# Mutating a minibinder against ribosomal protein bL9

The binder covers a patch of helices and loops on large ribosomal subunit protein bL9 from Spirochaetota, where aromatic side chains lie among polar and charged ones.

Target sequence, possibly a single domain: MKIILNQDVPNLGEEGDICVVADGYGRNFLLPKKMAIPYSKKNLTLLEKRREEIEKRKEEKRRNAMSLKEKLESEAIVLKMPTGETGKLFGSVTGARIAEELQKRGINVDKKKIAMAEHSIKMVGTYPVKIKLYENETAEVKVVIEKAE

Starting 93-residue minibinder: GPLDEEDEEEPEGWEELLEYLEDLVEAYEDDPEGLLAIFPHFLYGYAEEMGPEYERELDEIVRDPDFSVETLVELFRRSPLLLHRFVEWNERQ

Predicted starting complex, target first:
Amino acid sequence: MKIILNQDVPNLGEEGDICVVADGYGRNFLLPKKMAIPYSKKNLTLLEKRREEIEKRKEEKRRNAMSLKEKLESEAIVLKMPTGETGKLFGSVTGARIAEELQKRGINVDKKKIAMAEHSIKMVGTYPVKIKLYENETAEVKVVIEKAE
Amino acid sequence: GPLDEEDEEEPEGWEELLEYLEDLVEAYEDDPEGLLAIFPHFLYGYAEEMGPEYERELDEIVRDPDFSVETLVELFRRSPLLLHRFVEWNERQ
Repeated sequence: MKIILNQDVPNLGEEGDICVVADGYGRNFLLPKKMAIPYSKKNLTLLEKRREEIEKRKEEKRRNAMSLKEKLESEAIVLKMPTGETGKLFGSVTGARIAEELQKRGINVDKKKIAMAEHSIKMVGTYPVKIKLYENETAEVKVVIEKAE
Repeated sequence: GPLDEEDEEEPEGWEELLEYLEDLVEAYEDDPEGLLAIFPHFLYGYAEEMGPEYERELDEIVRDPDFSVETLVELFRRSPLLLHRFVEWNERQ
């Protein structure tokens, strides 16, 4: 079925996007929860009345993403972690731990947007991490994991 | 049911798939509605490909008053093929 999103929906689209979804997903989830409205001439007319407001919100998101990208790429993230003799961590580093470290630096990043080659890091070293921002913006950050003293 | 038919053989890389699922759940722990958007999006698409009995089972799960993210997480944990297909789908989004 064809629908118009009323809000941002992960892995589907943003407010105002026109999407084609499985009929069951629309009928039993999106429409009853008012996360979307049916695609119709009436609802397209309502969408066009809101389009300028929607684009204004998208432009603000773009500006915030560019500012955040600059902050994230300005320096490496250094984590000092307890390790054994071989450099193996007594735990692991996930996106959540990276988000916590960034928060300590005044940088708020959605941990769901942090992408690593492996879902957790278990050894000391330098690891490239991509942080998905708004639309096509991605910050590439070096995460350096060192033995704690 | 058809969505969670048991598979006695664990696929190669099963621990990595489970870790992927656990990491995803952790990433959304403060936004369970986000996962309730992602999981049904995949599952209804999968059910549409597989047949009406899959959709009927999913409808019963979604309409259950106790429906939650954990319900769907447990479905994936029981279904190695389903979880593998979900991970591939989610990586392409």

Nothing here is measured: structures and outcomes alike come from computer prediction. Each candidate mutates the incumbent, the best design so far, and is compared with it.

## I61→M

Problem: Binder I61, in helix 3, has no steady target contact. What does methionine do?

Solution: The candidate ranks higher and becomes the incumbent. M61 makes no steady contact either, suggesting an indirect effect. Binder Y28, A37 and Y44 gain contacts with target P10, F29 and N28 respectively, while binder E48 leaves target A22.

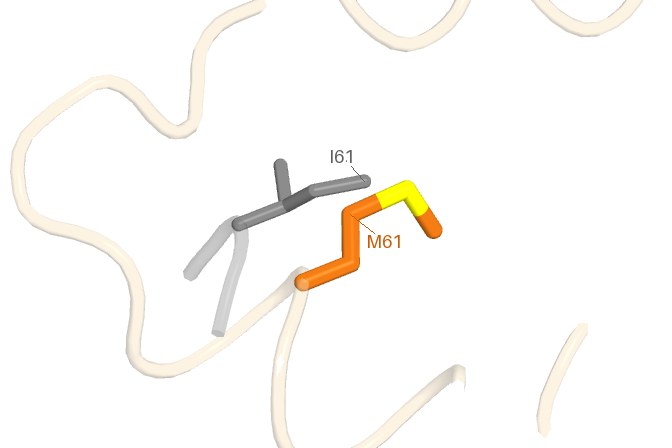
I61→M, with no target residue near enough to draw; close-ups show old side chains gray, new ones orange and target residues blue. Here and below, any dashes link polar atoms that lie close in one sampled model; a bond that most other predictions lack is treated as absent in the text.

## Y28→V

Problem: Binder Y28, in helix 1, rests against target P10 and K112. Can valine substitute?

Solution: The mutation is predicted to be severely damaging, and no reliable pose emerges. Short, branched valine probably cannot replace the ring's broad packing surface.

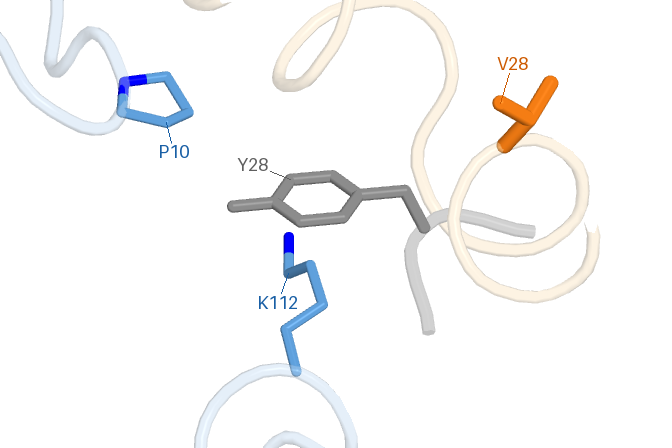
Y28→V overlaid on the incumbent's pose, with target P10 and K112.

## D23→E

Problem: Binder D23, in helix 1, packs against and hydrogen-bonds to target H119. What if it lengthens?

Solution: The ranking hardly moves, so the incumbent stays. E23 only grazes target K111 and H119, suggesting that the hydrogen bond is dispensable.

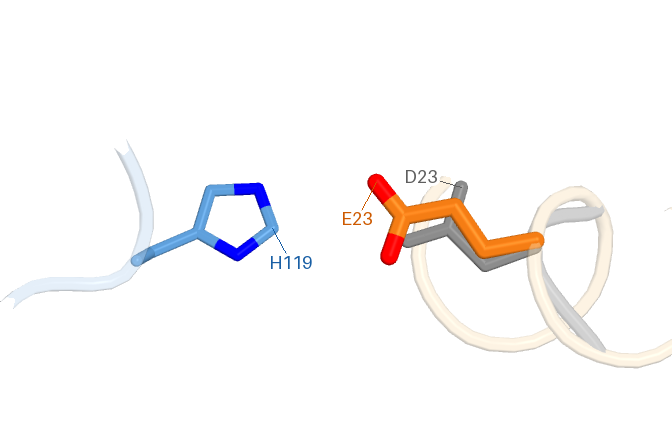
D23→E near target H119, with the old binder overlaid on the new pose.

## P40→L

Problem: Binder P40, in helix 2, sits against target Y25 and F29. How does leucine compare?

Solution: This is a better predicted binder and the new incumbent. L40 touches the same rings, perhaps covering them better while regularizing the helix. Binder E33 gains a salt bridge to target K33 and binder E48 regains target A22, though other contacts lapse, including binder Y28's with target P10.

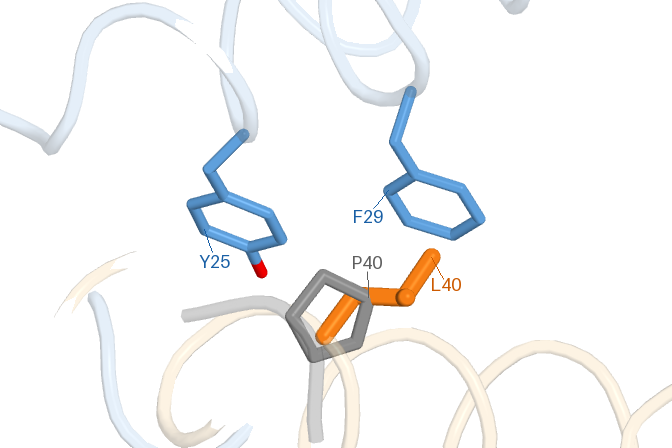
P40→L beside target Y25 and F29.

## L81→R

Problem: Binder L81, in helix 5, lacks steady target contact. Does a charge here matter?

Solution: Arginine is predicted to be tolerated but is not adopted. It too finds no partner, which probably explains the indifference.

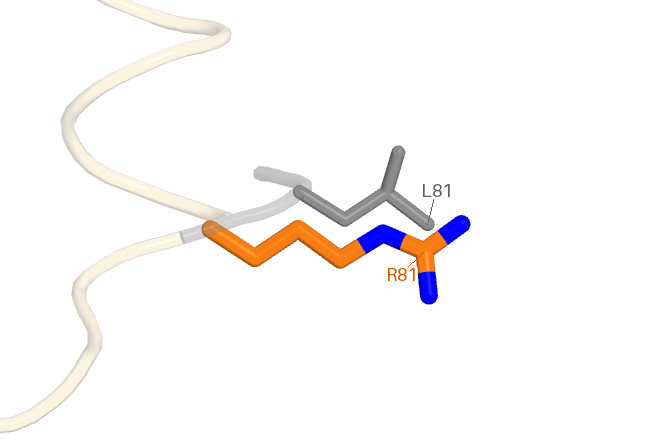
L81→R, with no target residue near enough to draw.

## D23→N, Y28→F, D59→E, W89→A

Problem: Binder D23 touches target H119, binder Y28 target K112, and binder W89 grazes target N11. Binder D59 salt-bridges target R27 and hydrogen-bonds to target N28. What do these four mutations do?

Solution: They rank about level with the incumbent, which remains. N23 adds a hydrogen bond to H119, F28 and E59 preserve their contacts, and A89 loses touch. Position 28 apparently needs the ring more than the hydroxyl.

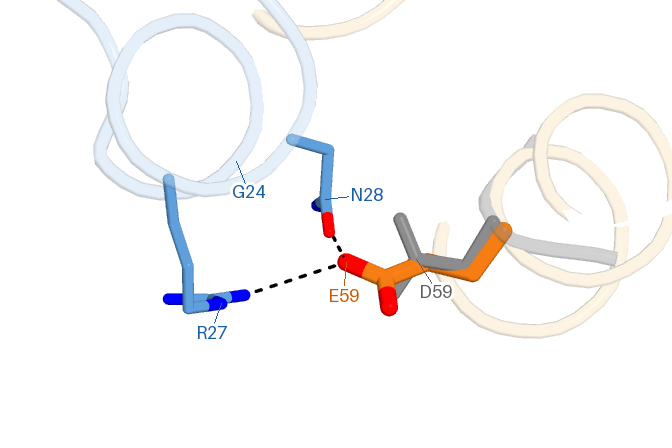
D59→E with target G24, R27 and N28.

## E29→A

Problem: Binder E29, in a loop, salt-bridges target K111. What happens without its charge?

Solution: The score is essentially unchanged, and E29 stays. Alanine merely brushes K111, so this bridge seems to contribute little, perhaps because water competes for both charges.

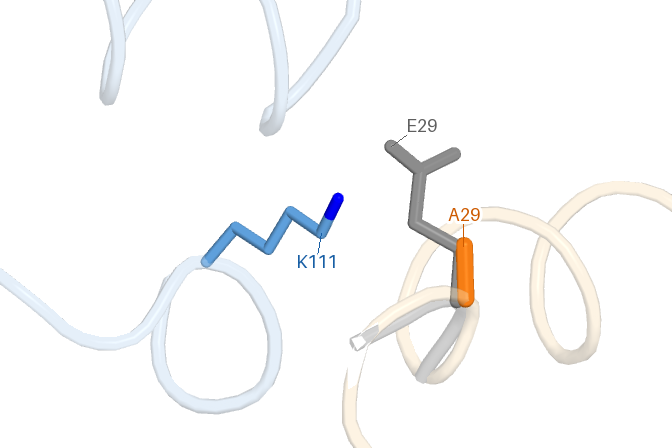
E29→A beside target K111.

## D31→W, E33→Y, Y44→D, E48→P

Problem: Binder D31 and E33 salt-bridge target K112 and K33 respectively. Binder Y44 covers target G24 and Y25 and hydrogen-bonds to target N28, while binder E48 touches target A22 near like-charged target D23. How does this set fare?

Solution: It ranks far lower, without a dependable pose. Removing two bridging charges and an aromatic ring while putting proline into helix 2 offers several possible causes, none isolated.

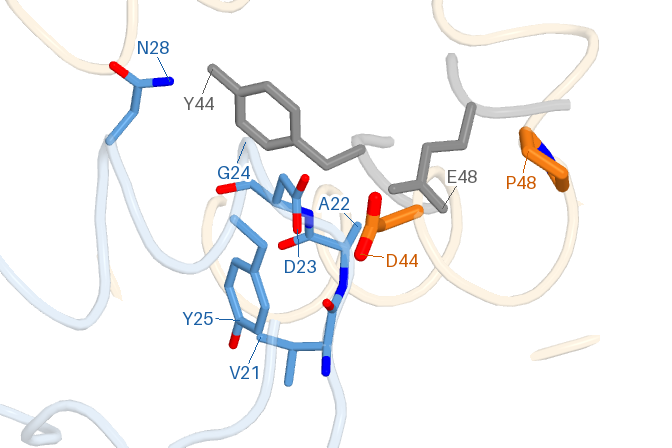
Y44→D and E48→P overlaid on the incumbent's pose, with target residues including A22, G24, Y25 and N28.

## Y20→T, D23→Q, E55→Y, E91→K

Problem: Binder Y20 grazes target H119, binder D23 packs against it, binder E55 salt-bridges target R27, and binder E91 has no steady partner. What is the combined effect?

Solution: The set is predicted to be neutral and is not kept. Q23 hydrogen-bonds to H119, and T20 and K91 make no steady contact. Y55 lies against target G24 and hydrogen-bonds to its backbone, possibly offsetting the loss of both R27 bridges, from binder positions 55 and 59.

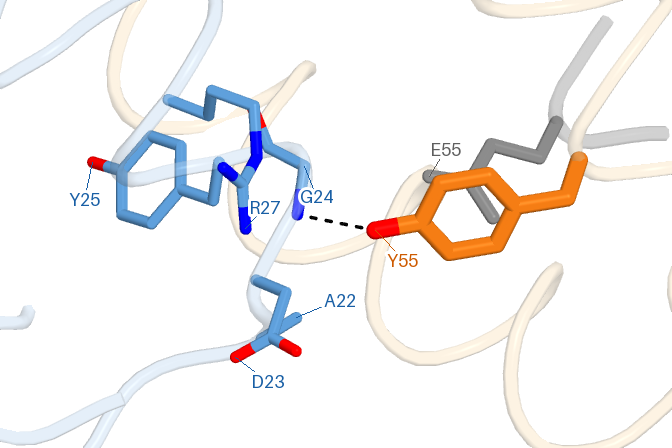
E55→Y with target residues including G24 and R27.

## E19→L, A37→L, E55→I, E91→D

Problem: Binder A37, in helix 2, touches target F29 and makes a backbone hydrogen bond to target Y25. Binder E55 pairs with target R27, binder E19 grazes target K122, and binder E91 has no steady partner. What follows from mutating all four?

Solution: The candidate is inferior by the score. L37 adds contacts with target P10 and M35, but L19, I55 and D91 have none, and the bridges to target R27 and K33 disappear. Crowding at 37 or uncompensated bridge loss could be responsible.

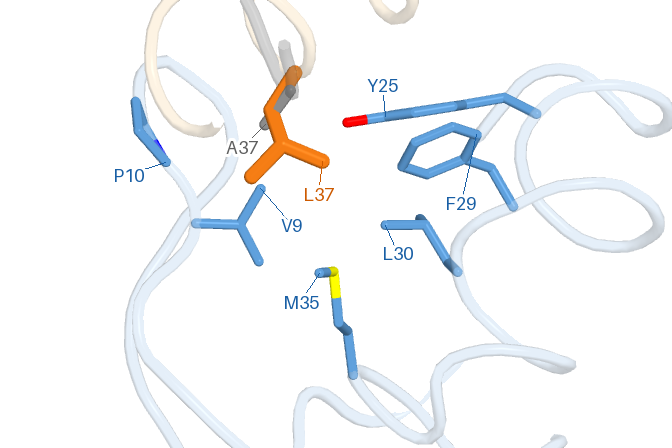
A37→L with target residues including P10, Y25, F29 and M35.

## A27→Q

Problem: Binder A27, in helix 1, touches target K112. What does a longer, polar side chain do?

Solution: Glutamine is predicted to be tolerated, leaving the incumbent in place. It touches the same lysine, so there appears to be spare room here.

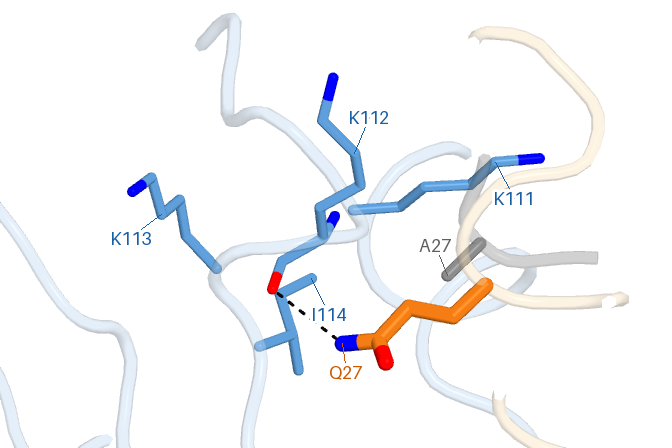
A27→Q beside target K111 through I114.

## G34→I, A37→F, I38→T, W89→S

Problem: Binder G34 grazes target P10, binder A37 meets target Y25 and F29, binder I38 rests on target P10 and N11, and binder W89 brushes N11. How do these replacements rank?

Solution: They rank much lower, and the pose becomes uncertain. Bulk at 34 and 37 may obstruct helix 2, or threonine may weaken packing at 38; the effects cannot be separated.

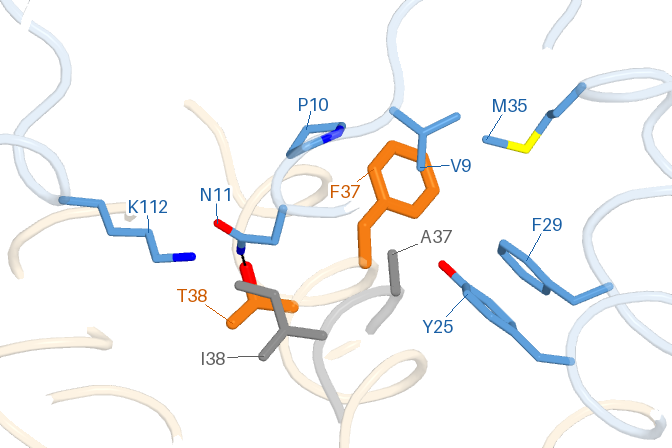
A37→F and I38→T with target residues including P10, N11, Y25 and F29.

## D23→E, A27→L, G34→S, H41→Q

Problem: Binder D23, A27 and H41 contact target H119, K112 and Y25 respectively, and binder G34 grazes target P10. What do these mutations achieve together?

Solution: They are predicted to be advantageous, and all four enter the incumbent. L27 reaches target K111 as well as K112, while the other three keep their partners and binder N90 loses its hydrogen bond to target N11. Leucine against the lysines' nonpolar stems is a plausible gain, but no candidate tests it alone.

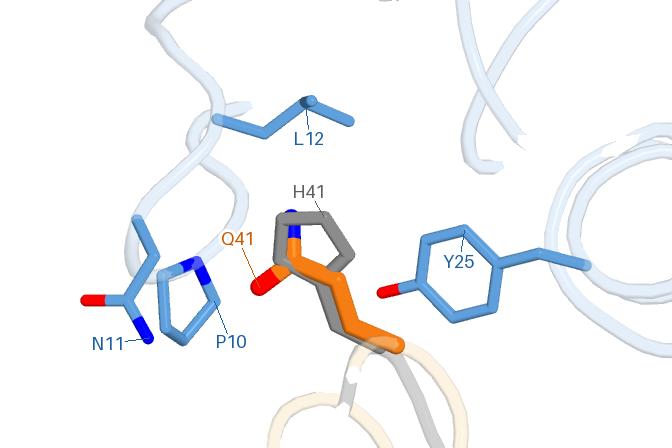
H41→Q with target P10, N11, L12 and Y25.

## D31→G

Problem: Binder D31, in a loop, salt-bridges target K112. Can glycine stand in?

Solution: The result is a poorer predicted binder. G31 has no steady contact, so the lost charge pair probably matters, though a floppier loop could contribute.

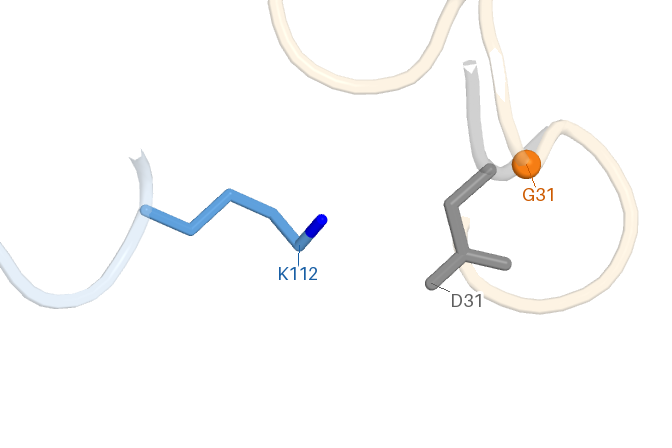
D31→G beside target K112.

## S34→R

Problem: Binder S34, in helix 2, just reaches target P10. What does arginine change?

Solution: This mutation is predicted to be damaging. R34 packs against P10 and binder Q41 hydrogen-bonds to target N11, but binder D31 loses target K112. The new positive charge may disrupt that salt bridge.

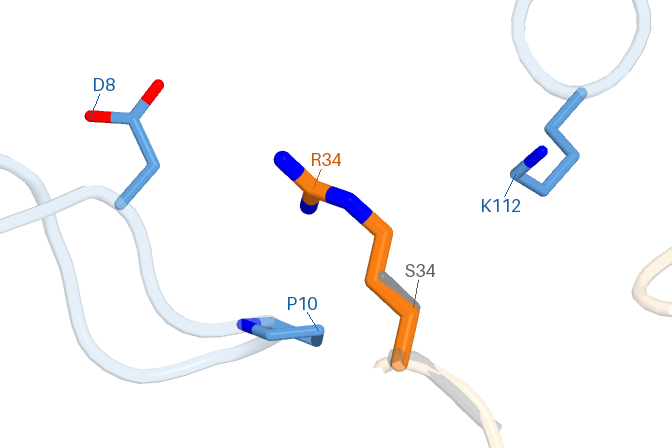
S34→R with target D8, P10 and K112.

## D30→N, I38→Q, E48→K, V62→A

Problem: Binder I38 and E48 touch target P10 and A22 respectively, E48 lying near like-charged target D23. Binder D30 grazes target K111, and binder V62 target N28. How does this combination do?

Solution: It is far inferior by the score. Q38 retains P10 and A62 meets N28, but N30 and K48 have no steady partners. Binder E23 and L27 lose target H119, K111 and K112, suggesting that helix 1 shifts, though the responsible mutation is unclear.

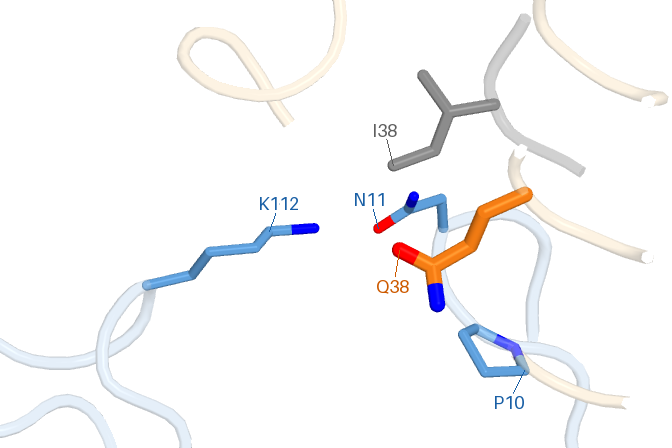
I38→Q with target P10, N11 and K112.

## A37→S

Problem: Binder A37 touches target F29 and makes a backbone hydrogen bond to target Y25. How does serine fare?

Solution: It ranks about the same, and alanine stays. S37 keeps both partners, probably because it is similarly small. New hydrogen bonds from binder Q41 to target Y25 and the P10 backbone bring no evident gain.

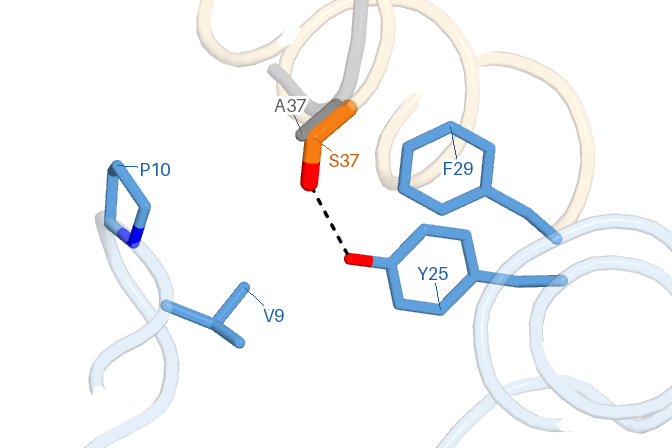
A37→S with target V9, P10, Y25 and F29.

## The final design

The best design carries D23→E, A27→L, G34→S, P40→L, H41→Q and I61→M. It ranks far higher than the start, with a confidently predicted interface.

Final sequence: GPLDEEDEEEPEGWEELLEYLEELVELYEDDPESLLAIFLQFLYGYAEEMGPEYERELDEMVRDPDFSVETLVELFRRSPLLLHRFVEWNERQ

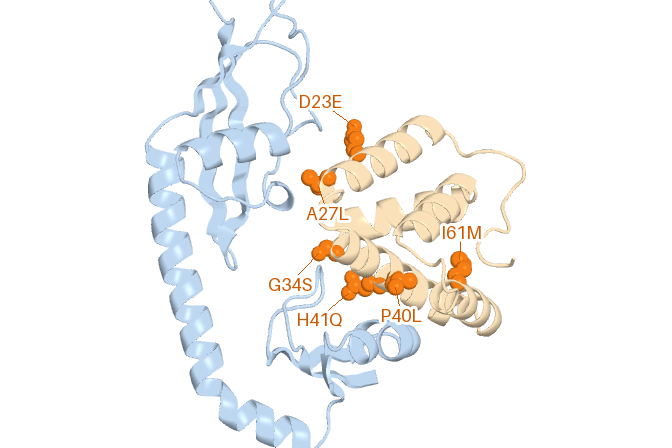
The final complex, with the target pale blue, the binder pale orange and mutated side chains as orange spheres.

## What this target wants

The predictions favor binder helix 2 lying across target Y25 and F29, with leucine at 40 and a small residue at 37. Binder L36, I38, Q41 and Y44 complete this face, which extends to target P10, G24 and N28, although their individual contributions are untested.

Around target K112, they favor an aromatic ring at binder position 28, aspartate at 31 and possibly leucine at 27. Methionine at binder position 61 seems to help indirectly. Binder position 23 accepts several polar side chains, and the salt bridges to target K111 and R27 appear expendable or replaceable.

In the binder, the predictions argue against valine at 28, glycine at 31 and arginine at 34. Bulk at 37, polar replacements at 38 and changes at 44 or 48 deserve caution, though they appear only within lower-ranking combinations.